# Side-chain swaps in a nanobody designed against uracil-DNA glycosylase

Target, uracil-DNA glycosylase from Pseudomonadota: MNINNIHPSWKSFFDSQIELAYFDSLVSKIDNARSSTTVYPPEDMVFSAFKLTPLTEIKVVILGQDPYYNEGQAHGLAFSVQHGVALPPSLKNIFTELKNSVDNFQIPSHGCLESWAKQGVMLLNDVLTVEQGKPNSHKNWGWEIFTTNAISQINFSCQNVVFLLWGGNAKTKSKLIDKSKHLILESPHPSPLSAYRGFFGCNHFTKANNYLISHGMSPILWELK

Starting nanobody (VHH), numbered sequentially along the chain: QVQLVESGGGLVQAGGSLRLSCAASRRTLDIYAVAWFRQAPGKEREFVAKIIGISGITTYGDSVKGRFTISRDKGKNTVYLQMDSLKPEDTAVYYCAASANLLAGGDPDEYDYWGQGTQVTVSS

Here is the predicted structure of the unmutated complex.
Amino acid sequence: MNINNIHPSWKSFFDSQIELAYFDSLVSKIDNARSSTTVYPPEDMVFSAFKLTPLTEIKVVILGQDPYYNEGQAHGLAFSVQHGVALPPSLKNIFTELKNSVDNFQIPSHGCLESWAKQGVMLLNDVLTVEQGKPNSHKNWGWEIFTTNAISQINFSCQNVVFLLWGGNAKTKSKLIDKSKHLILESPHPSPLSAYRGFFGCNHFTKANNYLISHGMSPILWELK
Amino acid sequence: QVQLVESGGGLVQAGGSLRLSCAASRRTLDIYAVAWFRQAPGKEREFVAKIIGISGITTYGDSVKGRFTISRDKGKNTVYLQMDSLKPEDTAVYYCAASANLLAGGDPDEYDYWGQGTQVTVSS
């Protein structure tokens, strides 16, 4: 597992985690899984969120669950798919909410969210690896501890971050976040199973930009080219 | 791995106060959730309080909320439990514990590192 393919601002956090027993166990399980099964994303993409979004530049955190489990989909950013890949259902619903709430947003021809990551949107899955064809197959291996600790690091090191917590699993992370320092926005998950229960109409993308502007920060340009 | 040593236990009258210390060595407490548990004779270990090392966010068990305060001294790599308005039912062995999982809760099985315990006895 390549822990060196990260932005330097994350180095101290990673150093603190690799010294812990849970992380040794996690690495062993992933290495064994890759030797016997197909695991997504590819090894060099597992930490794409940490490569593309410096800790010191985080403006928005969006929490996902686990990676897409089909070839060519996952590249280490929550909800994002590589260029040329069909939009998954949750991402279609994210774009529908954007179209309905962000002026001049056009539904893009692709679902690669790297431009969001480069603007300070931390696209973080709770679990960073998955077996091909088997959603949640790496759940409870230790990734949840790692990502919980990353969220706690963001809470401590950053100021005026907007946390988008979609669905019950993501909402449990609010216990890590100081509401006097940051904005928490909660809704149902964008999955087709839940989006009509309040994800549509949540206005999180507009609310996030209003908060950022009110604190003297540049808004996120949500449109993809 | 982190080593934990509790101190500050003893005998105190009901309504009194006591401060427990949990000194850590070999690792900084910044990377751990640190909790106090207590165990009265014949009972299971009960969650008392937790502090997230890096952020200082605290959580309290219902039976001690408003009476106990958990805090830390980063310079001394030490966590404290200030116990005020003590009652006889607070009598227990108090244990310091640490977890790499910063969301670790009230389940002792979520904590990987434990001190030896310190006895607190509250007389009526």

Every structure and binding outcome described here was computed, and none was measured.

## The CDR2 and CDR1 contacts

In round 1, Ser55→Arg in the binder's CDR2 made predicted binding much weaker. Ser55 had only grazed target Asn155, and the variant could not be placed on the target with confidence. A long, charged side chain may have been hard to accommodate where a small one had sat. The starting design remained the parent, the best design so far and the basis for the next swap.

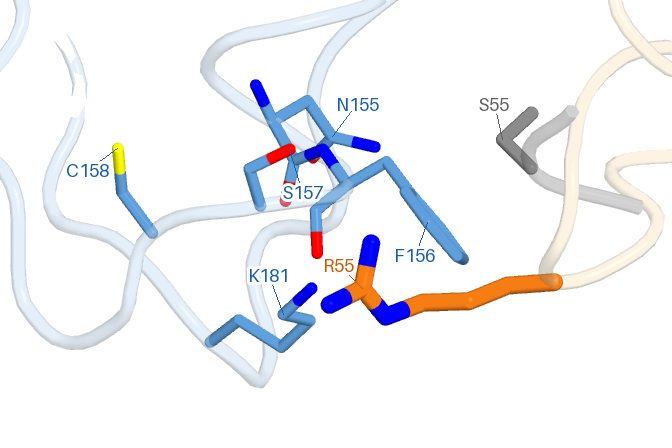
Ser55→Arg laid onto the parent's pose near target Asn155 and Phe156, with the old side chain in gray, the new one in orange and target residues in blue. Throughout, dashed lines are the polar contacts of just the one model drawn; the text follows the consensus of the predictions, so the two can differ.

Round 2 tried Ile31→Gly + Leu102→Phe, in CDR1 and CDR3; modelled binding dropped sharply, and both swaps were discarded. Binder Ile31 had rested against target Leu20, and binder Leu102 against target Asn149. Glycine removed one side chain while phenylalanine enlarged the other, and either could explain why no reliable pose emerged.

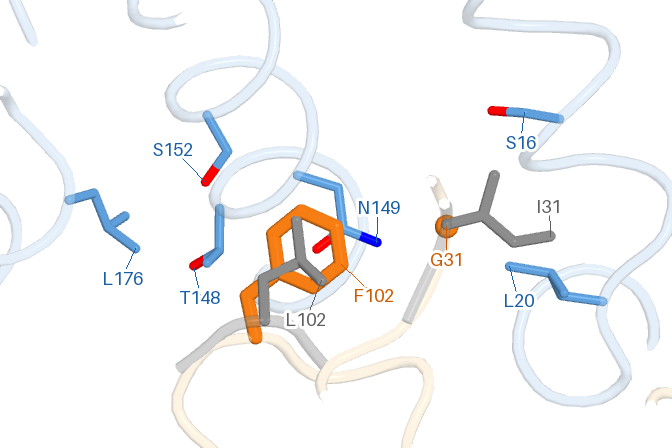
Ile31→Gly + Leu102→Phe, with target Ser16, Leu20, Asn149 and Leu176.

## CDR3 and CDR2 along the target's helices

Introducing Leu103→Val in CDR3 in round 3 brought a decline in predicted binding, and the parent was retained. Binder Leu103 had packed against target Thr148, Lys173 and Leu176, all helical residues, whereas the variant's pose was uncertain. Valine is also hydrophobic, but it is shorter and branches next to the backbone, so it probably could not fill the same space.

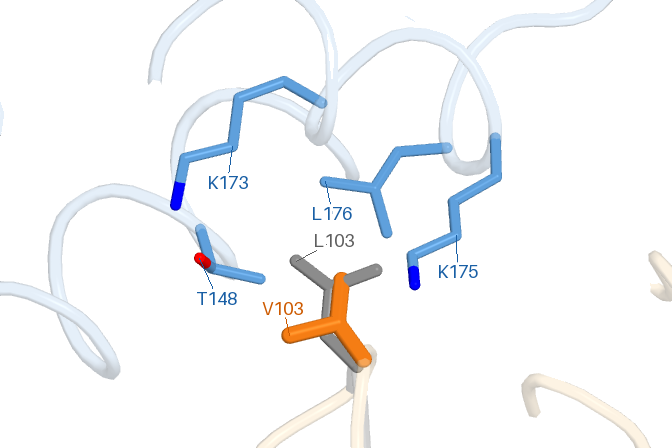
Leu103→Val, with target Thr148, Lys173 and Leu176.

With Ile52→Tyr + Leu103→Arg in round 4, the binder was predicted to bind far more loosely, and the pair was dropped. In the parent's CDR2, Ile52 had lightly touched target Ser152 and Leu176. No dependable complex was obtained for the variant. Tyrosine added bulk, and arginine replaced the well-packed leucine with a positive charge near target Lys173, but their effects could not be separated.

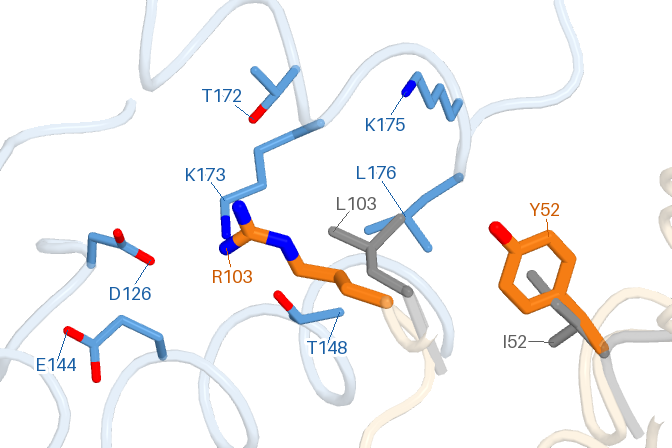
Ile52→Tyr + Leu103→Arg laid onto the parent's pose, with target Thr148, Lys173, Lys175 and Leu176.

After Ile54→Leu in CDR2 in round 5, the binder was expected to hold the target more tightly than the parent did. Binder Ile54 had packed on target Phe156; leucine kept that contact and also reached target Gln153, about a helical turn away. The two side chains have the same size and similar chemistry, so the gain probably came from shape, with leucine branching farther from the backbone. This variant became the parent.

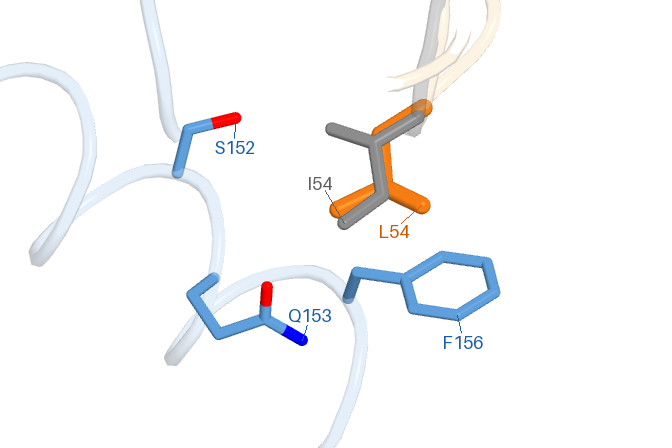
Ile54→Leu, with target Ser152, Gln153 and Phe156.

## The CDR1 and CDR3 contacts

In round 6, Ile31→His + Leu102→Val made no appreciable difference to predicted binding, and the parent stayed in place. Binder position 31 exchanged its contact with target Leu20 for one with target Ser16. Binder Val102 only brushed target Thr148, Asn149, Ser152 and Leu176, where leucine had packed on Asn149. Either both swaps were tolerated, or a gain at one position offset a loss at the other.

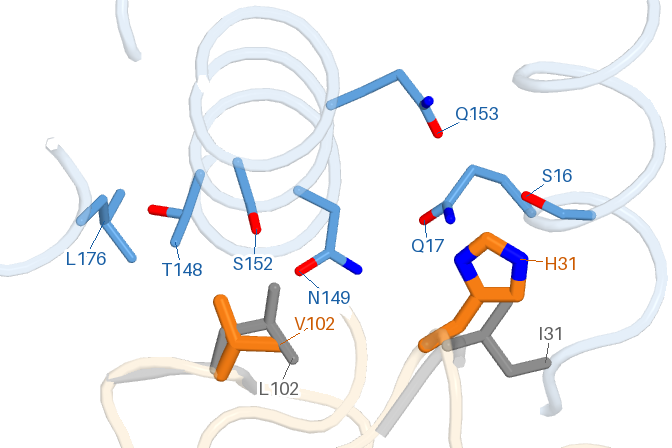
Ile31→His + Leu102→Val, with target Ser16, Thr148, Asn149, Ser152 and Leu176.

Round 7 tried Ile31→Asn + Leu103→Ala; binding fell in the model, and neither swap was kept. Binder Asn31 gave up the packing on target Leu20 and made only glancing contact with target Ser16 and Glu19. Binder Ala103 scarcely reached target Thr148 and Leu176, against which leucine had packed. A new backbone hydrogen bond from binder Leu102 to target Asn149 apparently did not make up for the thinner packing at the two sites.

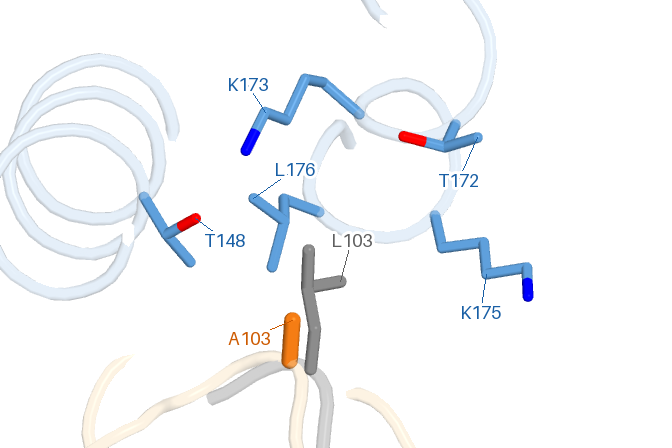
The Leu103→Ala swap, with target Thr148, Lys173 and Leu176.

## Around target Phe156 and Asn149

Introducing Ile31→Gly + Leu54→Arg in round 8 produced a steep decline in computed binding, so the parent was unchanged. The swaps removed the binder side chains that had met target Leu20 and the target's Gln153–Phe156 surface, and the resulting pose was unreliable. Gly31 had now appeared in two poor variants, although never alone, so the cost of Arg54 remained unknown.

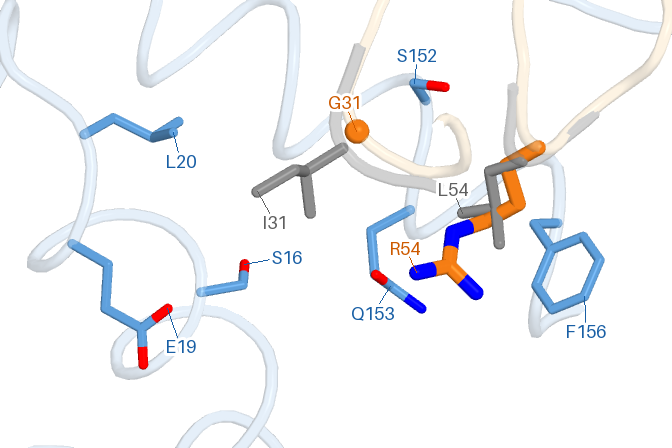
Ile31→Gly + Leu54→Arg, with target Leu20, Gln153 and Phe156.

Once Leu54→Ile + Ser55→Val was made in round 9, the binder was predicted to bind much more loosely, and the variant was set aside. It had no well-defined pose. Restoring Ile54 undid the swap that had reached target Gln153, but the starting design had docked with that same isoleucine. This pointed to binder Val55, whose branched, nonpolar side chain may have suited the spot beside target Asn155 less well than serine.

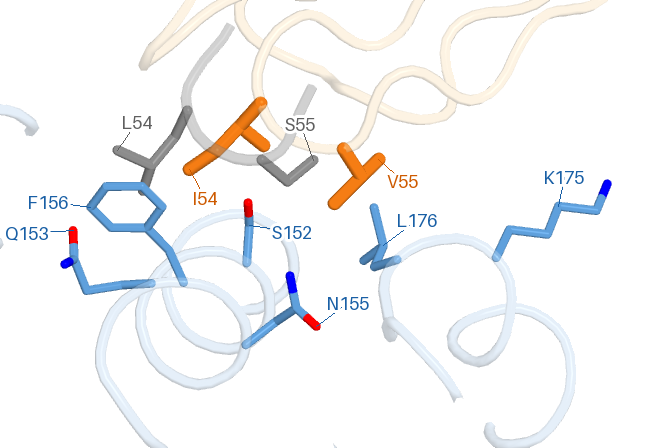
Leu54→Ile + Ser55→Val, with target Gln153, Asn155 and Phe156.

After Leu102→Trp in round 10, the modelled binder held the target more loosely than the parent did, and the swap was not kept. Locally, tryptophan did more than leucine, adding packing on target Phe13 and Ser152 and a backbone hydrogen bond to its existing partner, Asn149. However, the whole binder shifted. Binder Ile31 gained contact with target Ser16, and binder Ile52 and Ser55 with target Phe156, but binder Leu54 left target Gln153 and Phe156, and binder Ile57 left target Leu176. The large ring seemed to have won its contacts at the expense of CDR2's original fit.

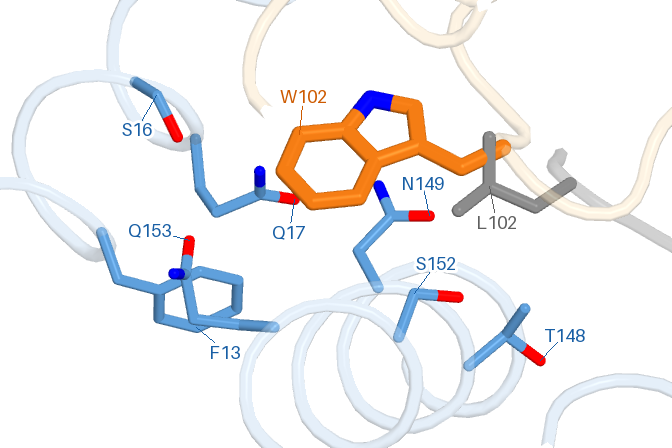
Leu102→Trp, with target Phe13, Asn149 and Ser152.

## Around target Leu176

In round 11, Leu103→Phe + Asp109→Pro, both in CDR3, made predicted binding far weaker, and the pair was discarded. Binder Leu103 had packed on target Thr148 and Leu176, while binder Asp109 had no lasting contact with the target. The variant could not be docked convincingly. The ring might have crowded the interface, or proline might have altered the loop's shape.

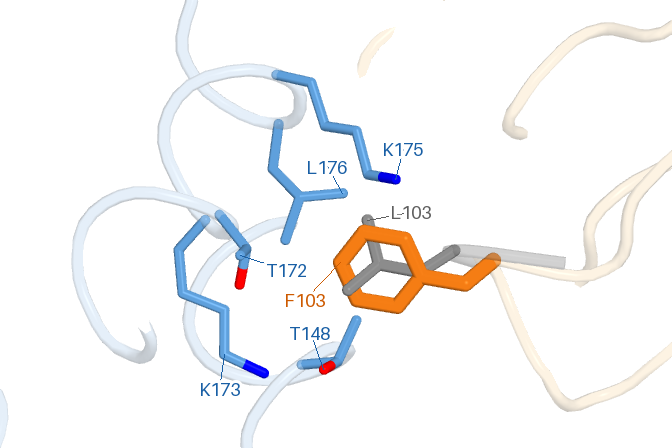
The Leu103→Phe swap, with target Thr148, Lys173 and Leu176.

Round 12 tried Ser55→Thr + Ile57→Gly in CDR2; modelled binding fell steeply, and the parent was retained. Glycine removed the binder side chain that had lain against target Leu176, and threonine added a methyl group near target Asn155. The pose became uncertain. Losing a hydrophobic contact was a plausible cause, but threonine branches much as valine does and could also have contributed.

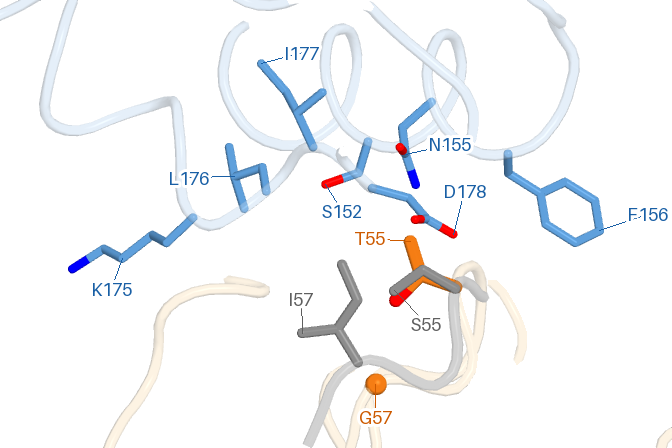
Ser55→Thr + Ile57→Gly, with target Asn155, Phe156 and Leu176.

Introducing Leu103→Phe alone in round 13 gave a large decline in predicted binding, and it was not carried forward. Again no trustworthy pose was found, so Pro109 had not been needed for the loss in round 11. Together with the valine result, this suggested that the site at target Thr148 and Leu176 selected for leucine's size and shape, and that hydrophobicity alone was insufficient.

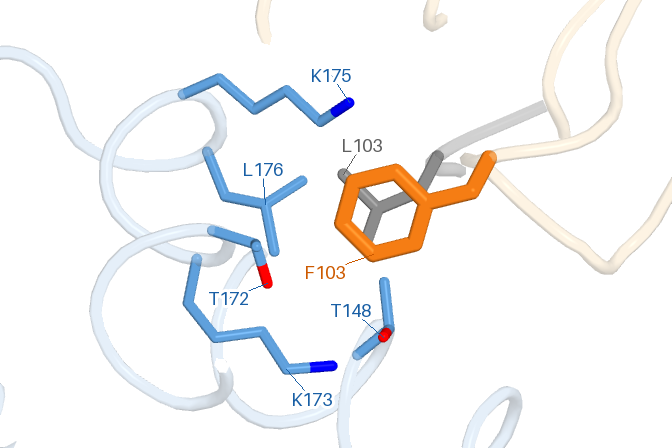
Leu103→Phe, with target Thr148, Thr172 and Leu176.

## Binder position 54 and the flanking contacts

With Leu54→Val + Leu102→Asn in round 14, the binder was expected to bind far more loosely, and the parent stood. Valine shortened the binder side chain that had spanned target Gln153 and Phe156, and asparagine put a polar amide where leucine had packed on target Asn149. With no reliable pose, the loss could not be assigned to either swap.

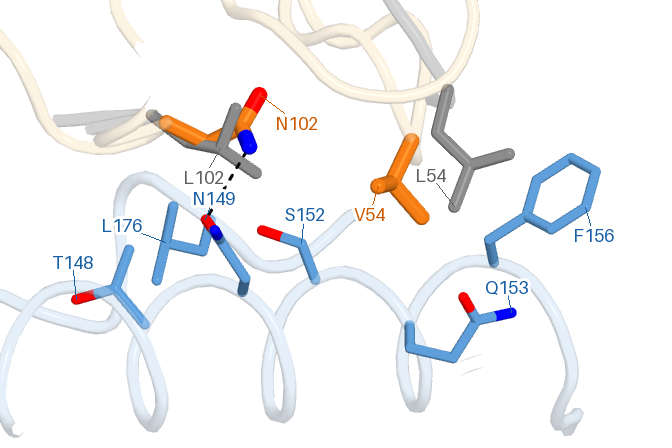
Leu54→Val + Leu102→Asn, with target Asn149, Gln153 and Phe156.

After Leu54→Met + Ile57→Tyr in round 15, the binder's predicted hold was much looser than the parent's, and both swaps were dropped. The variant's placement was unresolved. Methionine was a fairly conservative replacement opposite target Phe156, whereas tyrosine brought a large ring to target Leu176. Crowding at binder position 57 was therefore plausible, though not tested separately.

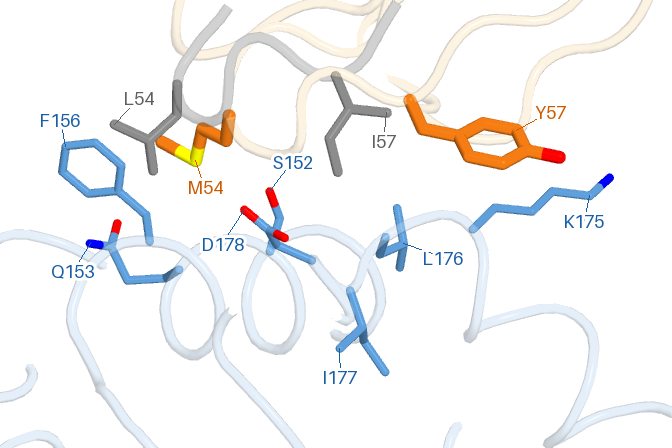
Leu54→Met + Ile57→Tyr, with target Gln153, Phe156 and Leu176.

In round 16, Leu54→Val + Ile57→Asn made computed binding much weaker, leaving the parent as it was. Both of CDR2's main packing residues changed, one becoming shorter opposite target Phe156 and the other polar opposite target Leu176. The lack of a credible pose was consistent with a need for nonpolar contact at one or both sites.

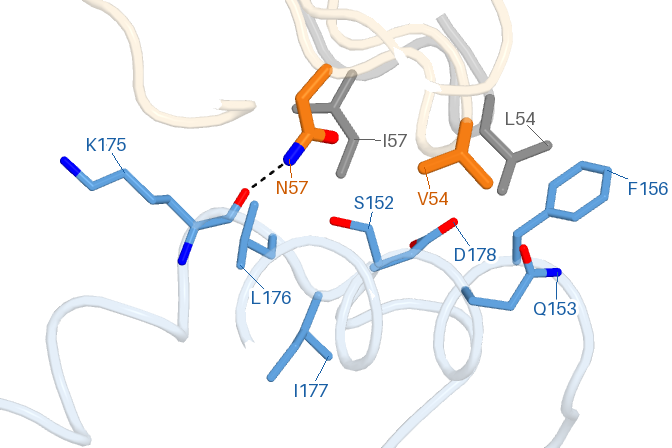
Leu54→Val + Ile57→Asn, with target Phe156, Leu176 and Ile177.

Round 17 tried Ile31→Trp + Leu54→Lys; predicted binding rose sharply, and the variant replaced the parent. Where binder Ile31 had packed on target Leu20, tryptophan also covered target Phe13, Ser16, Asn149 and Gln153 and formed a hydrogen bond with Ser16. Its broad ring thus bridged two helices. Binder Lys54 no longer packed on target Gln153 but still lay against Phe156, presumably through the nonpolar stretch of its side chain.

Elsewhere, binder Ile57 gained target Ile177 and binder Leu102 gained target Leu176, while binder Tyr32 lost target Leu20 and binder Asn101 lost target Ile145. The contacts suggested Trp31 as the larger contributor, but neither swap was tested alone.

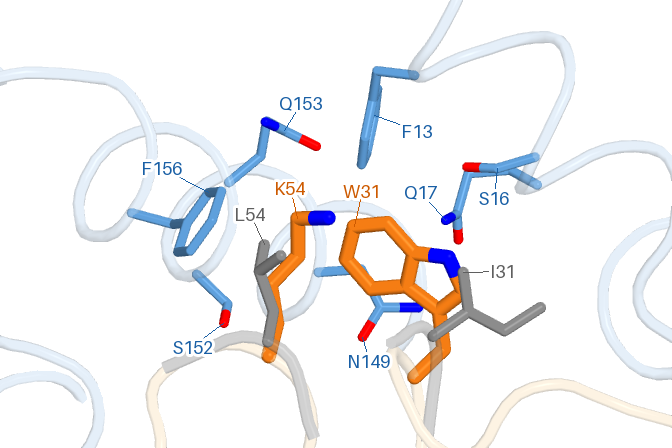
Ile31→Trp + Leu54→Lys, with target Phe13, Ser16, Asn149, Gln153 and Phe156.

## The interface as a whole

The round 17 variant was the best overall, with a confidently modelled interface and much stronger predicted binding than the starting design. It differed from the start by Ile31→Trp + Ile54→Lys.

Final nanobody: QVQLVESGGGLVQAGGSLRLSCAASRRTLDWYAVAWFRQAPGKEREFVAKIIGKSGITTYGDSVKGRFTISRDKGKNTVYLQMDSLKPEDTAVYYCAASANLLAGGDPDEYDYWGQGTQVTVSS

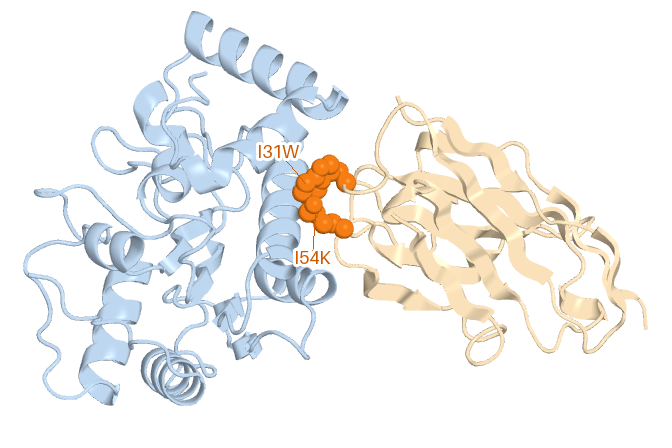
The whole final complex, with the target in pale blue, the binder in pale orange and the changed side chains, Trp31 and Lys54, as orange spheres.

The predictions favored a binder that packed against the target's largely helical surface through positions 31, 54, 57, 102 and 103. At binder position 31, the best design had a large aromatic side chain spanning target Phe13, Ser16, Leu20, Asn149 and Gln153, with a hydrogen bond to Ser16. Position 54 needed to reach target Phe156: leucine outperformed isoleucine, and lysine served alongside Trp31. Isoleucine at 57 and leucines at 102 and 103 gathered around target Leu176, and the predictions favored keeping these medium-sized aliphatic residues, although Val102 was tolerated together with His31.

The clearest things to avoid, judged from single swaps, were arginine at binder position 55, tryptophan at 102, and valine or phenylalanine at 103. Serine was never bettered at 55. Glycine at 31 and replacements for Ile57 also fared badly, but only in paired swaps. Overall, the predictions favored added bulk where it extended the contact surface while CDR2 stayed seated on target Phe156 and Leu176.